Student: The target is molybdopterin synthase catalytic subunit 1 from Actinomycetes: MLRTSARVTDGSLRVDDMLAAVADPAVGGVGMFVGLVRDHDPAGPGSAVRWLEYSAHPTAEDTLAALVAEVAGAYDVLIARAEHRIGRLAVGDVAVTVAVGAAHRAPALDACRVLIDRIKSEVPIWKRQSFADGVTGWVGL

The starting binder is: GYTIEFDGQTLKATYDPDMEKAGYEVLVLDAGDKEYIVLIKNKEAVALVIDGEGKHTIMPNGISKEDKEKLLKALEELKQ

Predicted starting complex, target first:
Amino acid sequence: MLRTSARVTDGSLRVDDMLAAVADPAVGGVGMFVGLVRDHDPAGPGSAVRWLEYSAHPTAEDTLAALVAEVAGAYDVLIARAEHRIGRLAVGDVAVTVAVGAAHRAPALDACRVLIDRIKSEVPIWKRQSFADGVTGWVGL
Amino acid sequence: GYTIEFDGQTLKATYDPDMEKAGYEVLVLDAGDKEYIVLIKNKEAVALVIDGEGKHTIMPNGISKEDKEKLLKALEELKQ
């Protein structure tokens, strides 16, 4: 039976916890995506990214959970989970993790790729860069 | 810029249509040391408060009916 879950949290995301969450004796392959906060091009010379802020509508976790269930249900997979962090994140922090466990690699990887794309477009979570010079800007959602 | 009366304060409001996502339109209200991120869909609104340390909270007690009407009017005017 397909098992799906999701979490939106202001706490740290850990990749090894995500891998454990989709582990099962029947799972032979895991498709995984890890989104990290990276140092973006500054708005001008000499500016560096100070932090990244994620803001989420209160329904974001329910939306994410419904999306995981919908996408995973379209593939021959066994377990799927997505987690998204909100609040202020530093360069190198994990912002989002997606994992899909299946008997075989192809459906696991396919479902994971579709999940990542749809999370970015359909889940009501926004991100904003803040730069060392105090300038802020909203960047690609 | 556009000025709005909201939560007993006079605030600067901005709207960027490129922030629209998942059916939500977004107003940012600048109160100086904090911001309100107002998420609007189907004439309903939720306000997130972001303090100077980046802590996000949902506005307590929601948005009054009067404030919601001001937000919807500001959105309409800023889209022109």
């Amino acid at each position: 039976m397909l098992r799906t879950s999701a979490r939106v949290t202001d706490g740290s995301l850990r990749v090894d916890d995500m891998l454990a969450a989709v582990a099962d004796p029947a799972v032979g392959g895991v498709g995984m995506f890890v989104g990290l906060v990276r140092d973006h091009d500054p708005a001008g010379p000499g500016s560096a990214v100070r932090w990244l802020e994620y803001s989420a509508h209160p329904t974001a976790e329910d939306t994410l959970a419904a999306l995981v269930a919908e996408v995973a249900g379209a593939y021959d997979v066994l377990i799927a989970r997505a987690e998204h962090r909100i609040g202020r994140l530093a360069v190198g922090d994990v912002a989002v993790t997606v994992a899909v466990g299946a008997a075989h690699r192809a459906p696991a990887l396919d479902a994971c790729r579709v999940l990542i794309d749809r999370i970015k477009s359909e889940v009501p979570i926004w991100k904003r860069q803040s730069f060392a010079d105090g300038v802020t800007g909203w960047v690609g959602l | 810029g556009y000025t709005i009366e909201f939560d007993g304060q006079t605030l600067k409001a901005t709207y960027d249509p490129d922030m629209e996502k998942a059916g939500y339109e977004v107003l940012v209200l600048d109160a100086g040391d904090k911001e309100y991120i107002v998420l609007i869909k189907n004439k309903e609104a939720v306000a997130l408060v972001i303090d100077g340390e980046g802590k996000h909270t949902i506005m307590p007690n929601g948005i009054s009916k009067e404030d919601k009407e001001k937000l919807l009017k500001a959105l309409e005017e800023l889209k022109q």

Tutor: All the structures and binding effects we discuss are computed predictions, not laboratory measurements.

Student: Before I put Ile37→Leu on the order sheet, does it hurt binding?

Tutor: No, it is predicted to help. On the binder's fourth strand, isoleucine rests against target Trp138, whereas leucine reaches both Trp126 and Trp138. Binder Glu35 also gains a hydrogen bond to target Trp138. Moving the side chain's branch outward probably gives a better fit against the two rings. This becomes the running best.

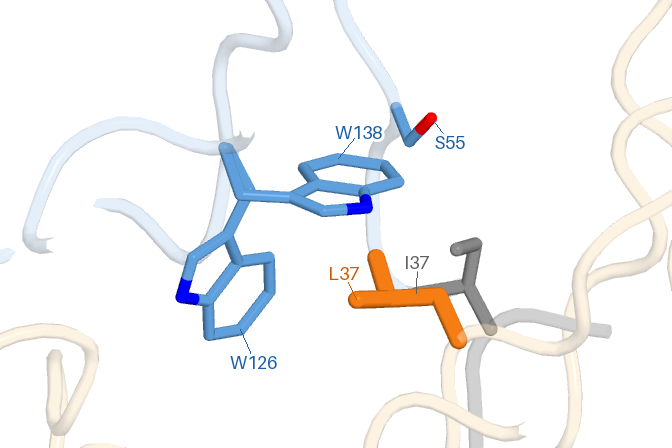
Ile37→Leu is shown with the old side chain gray, the new one orange, and target Ser55, Trp126 and Trp138 blue. Here and below, any dashes link polar atoms that lie close in one sampled model; only those that persist from model to model count as bonds in the text.

Student: Could Gly54→Val give the binder a tighter hold?

Tutor: No, the predicted hold is looser. The glycine, on the binder's sixth strand, only grazes target Glu53 and Arg88, and valine grazes Arg88 alone. Valine adds no real packing and may restrict a backbone that needs glycine's freedom. Glycine stays.

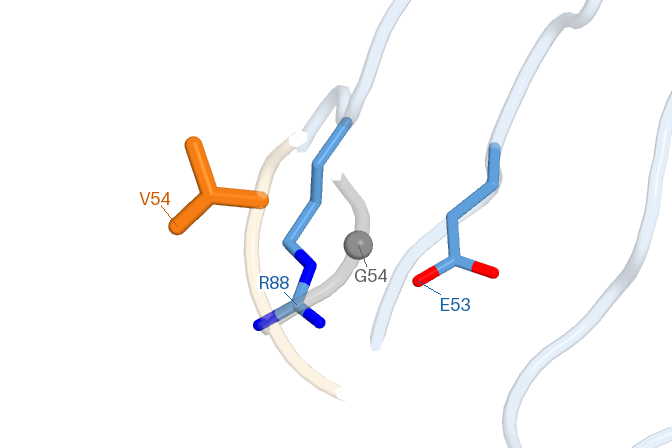
Gly54→Val is shown with target Glu53 and Arg88.

Student: Does Tyr24→His sacrifice binding strength?

Tutor: No, predicted strength is about the same. This binder loop tyrosine hydrogen-bonds to target His57 and lies against His57, Pro124 and Trp126. Histidine keeps all of that except the proline contact, so a smaller polar ring seems sufficient. With no clear gain, the running best keeps tyrosine.

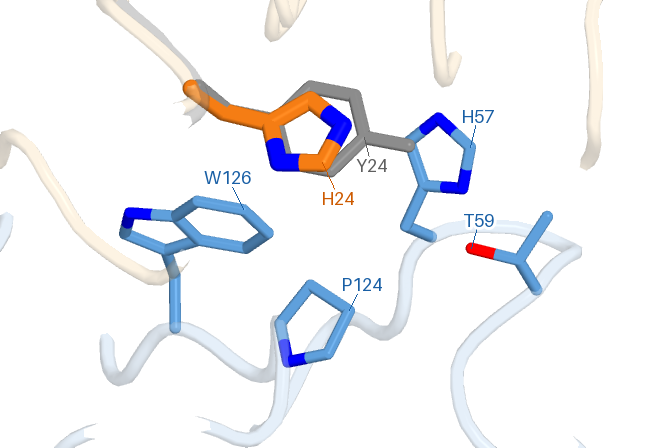
Tyr24→His is shown with target His57, Thr59, Pro124 and Trp126.

Student: True or false: Glu20→Asn/Gly52→Lys would cost the binder some binding.

Tutor: False; it is predicted to gain binding. Both positions are in binder loops, and residue 20 has no lasting target contact before or after. Gly52 only brushes target Arg88, while the lysine makes a backbone hydrogen bond with it. Binder Asp51 also gains a backbone hydrogen bond to target Arg128. The loop may sit better, but neither mutation is tried alone, so neither gets the credit. Both carry forward.

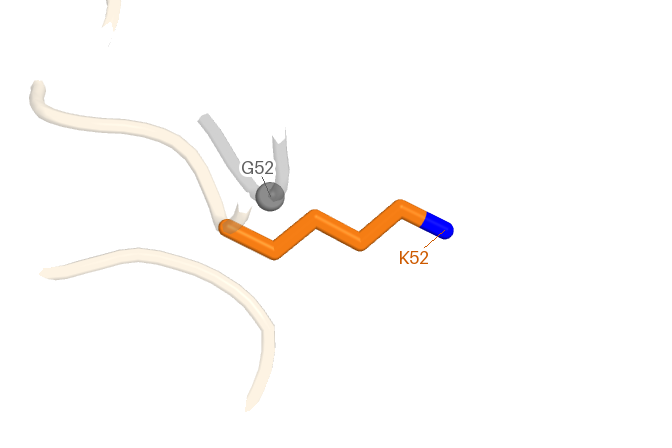
Gly52→Lys is shown, with no target residue near enough to draw.

Student: If I order Glu35→Lys, will binding suffer?

Tutor: Yes, predicted binding suffers badly. Glu35, on the binder's fourth strand, forms a salt bridge with target Arg128 and a hydrogen bond with Trp138. Lysine hardly meets either, and the arginine probably repels its positive charge. Other losses include the backbone hydrogen bond between binder Asp18 and target Leu141. Glutamate stays.

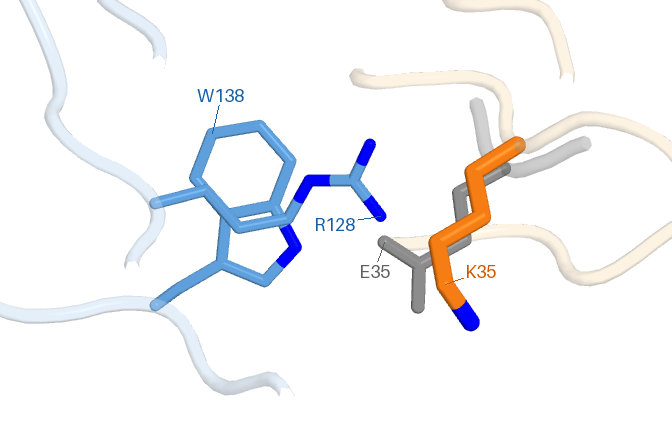
Glu35→Lys is shown with target Arg128 and Trp138.

Student: Might Leu48→Gly tighten the hold?

Tutor: No, the modelled hold is far looser. Leucine, on the binder's fifth strand, sits against target Ser55. Glycine loses that contact, and binder His56 loses its packing against target Ile86. Removing the side chain probably leaves a gap and may destabilize the strand, since glycine suits sheets poorly. Leucine stays.

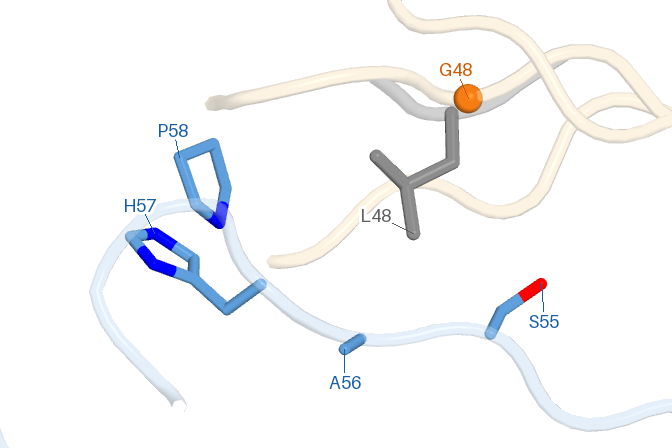
Leu48→Gly is shown with target Ser55, Ala56, His57 and Pro58.

Student: Does Val26→Arg give up binding strength?

Tutor: Yes, a great deal of predicted strength. Valine, on the binder's third strand, meets target Trp126. Arginine touches Trp138 too, but binder Val28 loses target Trp138, and binder Leu37 loses target Trp126. A long, charged side chain seems to disrupt its neighbors' hydrophobic packing. Valine stays.

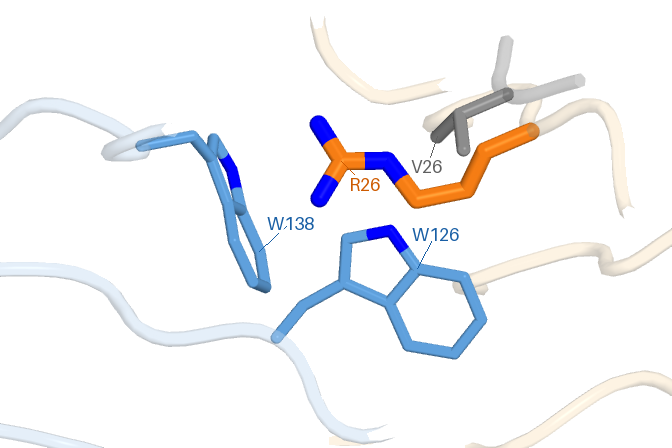
Val26→Arg is shown with target Trp126 and Trp138.

Student: True or false: Tyr24→Glu would cost some binding.

Tutor: True, and the predicted loss is large. Like histidine earlier, glutamate keeps the hydrogen bond to target His57 and the contacts with His57 and Trp126, while losing Pro124. The proline alone therefore cannot explain it. More likely, a charged group is a poor substitute for a ring here. Binder Val46 also loses target His57, and binder Asp18 and Asp51 lose their backbone bonds to the target. Tyrosine stays.

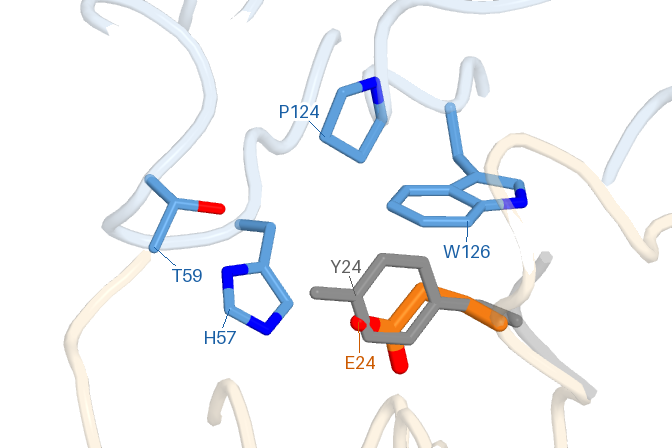
Tyr24→Glu is shown with target His57, Thr59, Pro124 and Trp126.

Student: Before Ala22→Asn goes on the order sheet, does it hurt binding?

Tutor: Yes, binding is expected to suffer. This binder loop alanine nestles against target Glu122 and Pro124. Asparagine adds a hydrogen bond to the Glu122 backbone but leaves the proline. Binder Lys21 also loses target Ser121, although binder Asp18 picks up target Gly140. The snug fit of a small residue seems worth more than the added bond, and alanine stays.

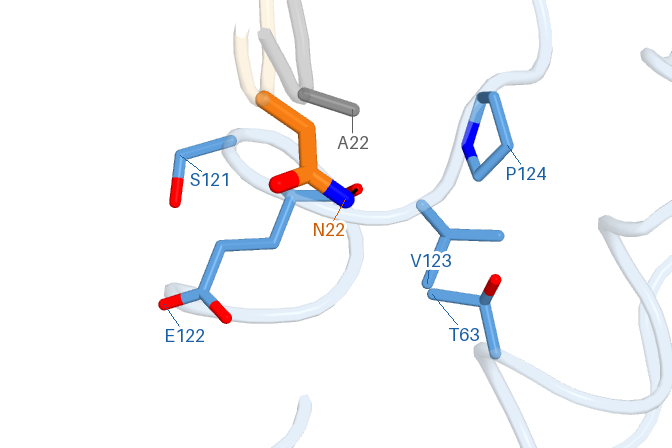
Ala22→Asn is shown with target Ser121, Glu122, Val123 and Pro124.

Student: Could Val46→His give a firmer grip?

Tutor: No, the computed grip is weaker. At this position on the binder's fifth strand, both residues lie against target His57 and Pro58, so the contacts do not explain the difference. The ring may simply be too bulky. The running best is unchanged.

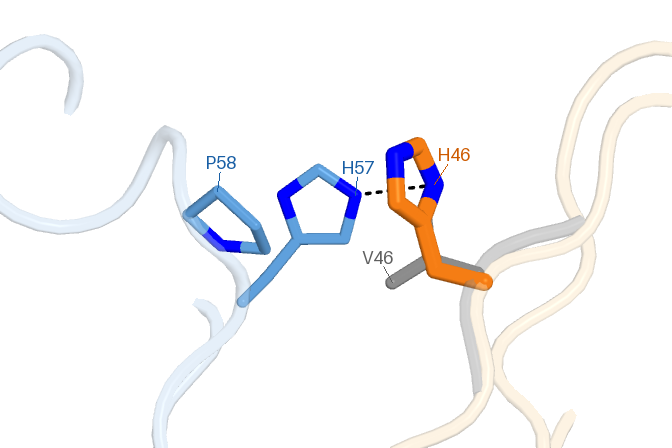
Val46→His is shown with target His57 and Pro58.

Student: Does Val46→Thr sacrifice strength?

Tutor: No, predicted strength improves. Threonine has nearly valine's shape and keeps the packing against target His57 and Pro58, while adding a hydrogen bond to His57. Binder Ala22 also gains a backbone-to-backbone bond with target Ser121. The likely benefit is a hydroxyl group added without extra bulk. Thr46 joins the running best.

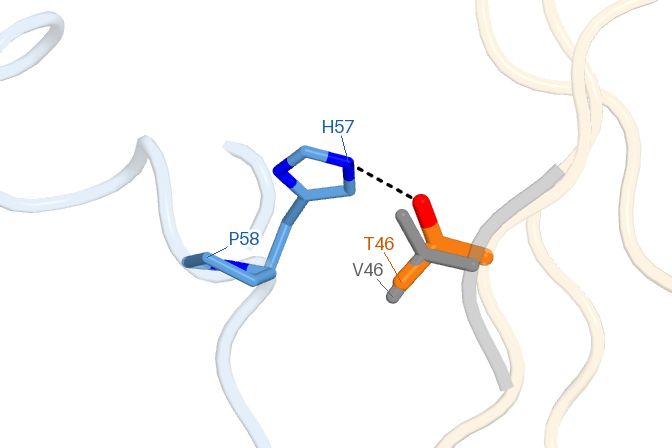
Val46→Thr is shown with target His57 and Pro58.

Student: True or false: Met19→Phe/His56→Met would lose some binding.

Tutor: True, a lot in the prediction. At binder loop position 19, phenylalanine keeps the backbone hydrogen bond to target Trp126 and the contact with Trp138, but trades packing against Trp126 for Val139 and Gly140. On the binder's sixth strand, Met56 still touches target Ser55 but lacks histidine's contact with Ile86 and its hydrogen bond to the Ala56 backbone. Either mutation could be responsible, and neither is kept.

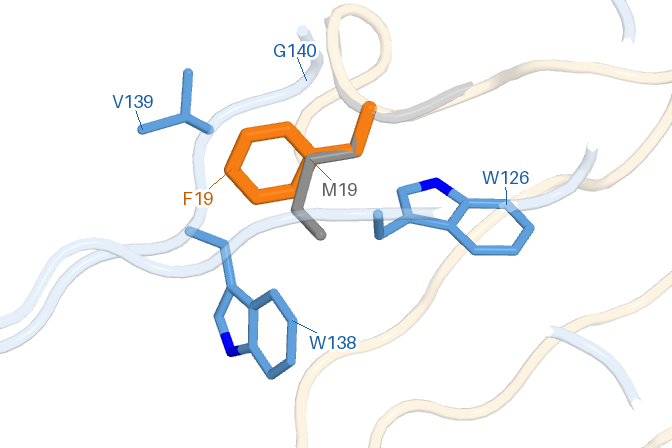
Met19→Phe is shown with target Trp126, Trp138, Val139 and Gly140.

Student: Before I order Ile50→Lys/Asp51→Glu, does the pair hurt binding?

Tutor: Yes, predicted binding falls sharply. Both are on the binder's fifth strand. Ile50 leans on target Trp138, whereas lysine leaves it for a salt bridge with target Glu53, close to the like charge of Arg128. Binder Glu51 lacks aspartate's backbone bond to that arginine, and binder His56 loses target Ala56 and Ile86. The new salt bridge apparently cannot repay these costs, though the blame cannot be divided. Both mutations are dropped.

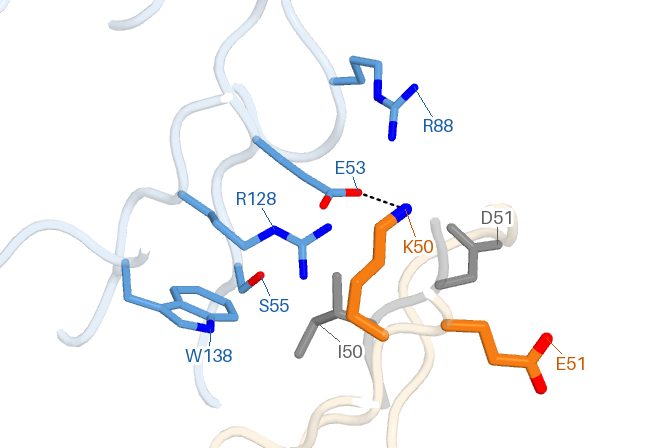
Ile50→Lys/Asp51→Glu is shown with target Glu53, Ser55, Arg88, Arg128 and Trp138.

Student: Could Gly54→Trp tighten the hold?

Tutor: No, the expected hold is looser. Where glycine only skims the surface, tryptophan spreads over target Glu53, Tyr54, Ser55, Gly87 and Arg88. However, binder Asp51 loses its backbone bond to target Arg128, and binder Lys52 and Glu53 lose theirs to target Arg88. As with valine, a side chain here may disturb the neighboring loop's shape. Glycine stays.

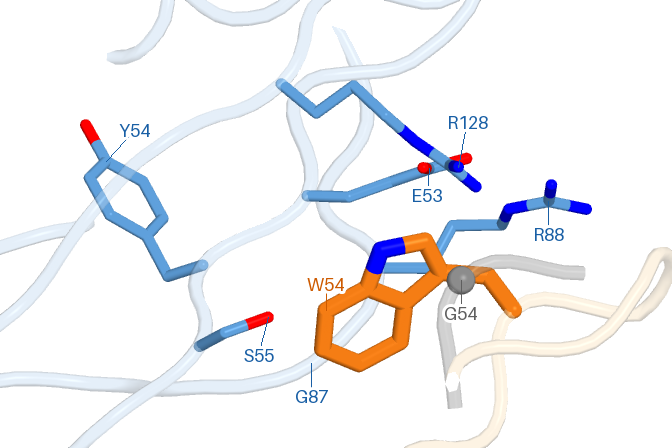
Gly54→Trp is shown with target Glu53, Tyr54, Ser55, Gly87, Arg88 and Arg128.

Student: Is strength sacrificed with Glu35→Thr?

Tutor: No, predicted strength is roughly preserved. Threonine replaces the salt bridge to target Arg128 with a hydrogen bond and gives up the bond to Trp138. Binder Asp18, Ala22 and Asp51 lose backbone bonds, while binder Lys21 gains a bond to the backbone of target Val123. A neutral partner for the arginine apparently suffices, but the running best keeps glutamate.

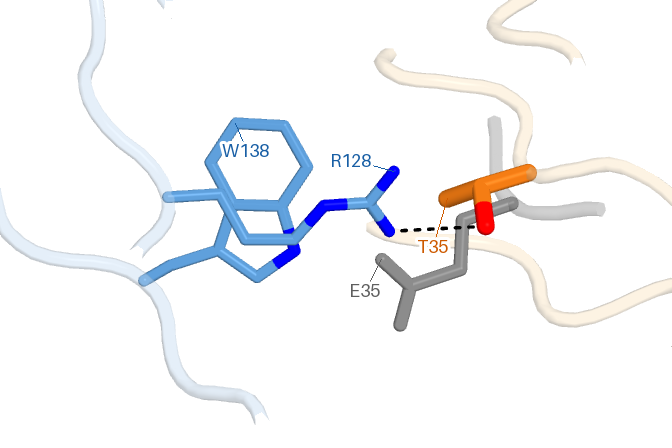
Glu35→Thr is shown with target Arg128 and Trp138.

Student: True or false: Glu35→His/Asp51→Ile would cost binding.

Tutor: True, the computed cost is large. Histidine rests against target Arg128 with neither glutamate's salt bridge nor its bond to Trp138. Isoleucine swaps aspartate's backbone bond to Arg128 for contact with Trp138. Elsewhere, some contacts form and others break. Losing these polar partners for the arginine is a plausible cause, though neither mutation is isolated. Neither is kept.

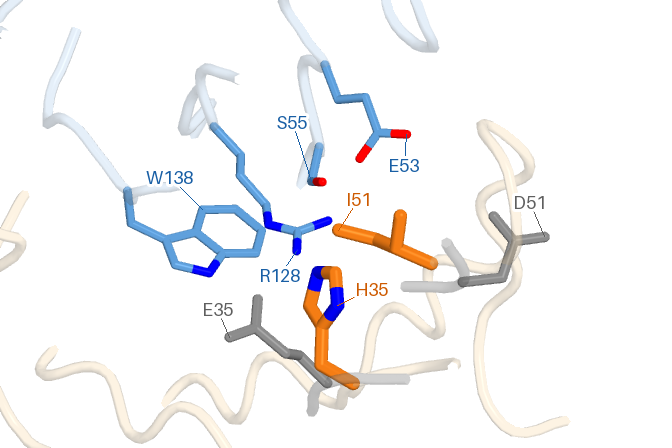
Glu35→His/Asp51→Ile is shown with target Glu53, Ser55, Arg128 and Trp138.

Student: Which design is best overall?

Tutor: The one carrying Glu20→Asn/Ile37→Leu/Val46→Thr/Gly52→Lys. It is predicted to bind far better than the start, and its interface is modelled with confidence. Its sequence is: GYTIEFDGQTLKATYDPDMNKAGYEVLVLDAGDKEYLVLIKNKEATALVIDKEGKHTIMPNGISKEDKEKLLKALEELKQ

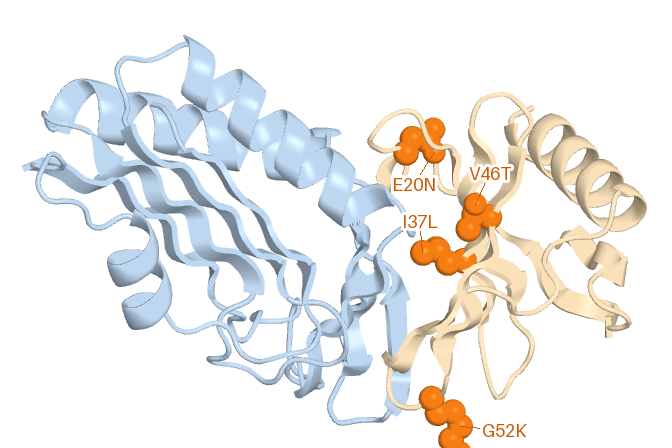
The final complex is shown with the target pale blue, the binder pale orange, and side chains that differ from the start as orange spheres.

Student: So what does this target want from a binder?

Tutor: The predictions favor a hydrophobic cover over target Trp126 and Trp138, supplied by binder Met19, Val26, Val28, Leu37, Leu39 and Ile50, though not all are varied individually. Around target His57, they favor a hydrogen-bonding ring at binder position 24 and a compact threonine at 46. Binder Leu48 and His56 cover target Ser55, and the small binder Ala22 fits against target Pro124.

For target Arg128, they favor a polar partner at binder position 35, either glutamate or threonine. Binder residues 51 to 53 make backbone bonds to target Arg128 and Arg88, with glycine preferred beside them at 54.

They disfavor a positive charge facing target Arg128, charged replacements against the tryptophans, larger side chains at binder positions 22, 46 and 54, and removing the side chain at 48. An added contact tends to improve predicted binding only when the existing packing and backbone bonds survive.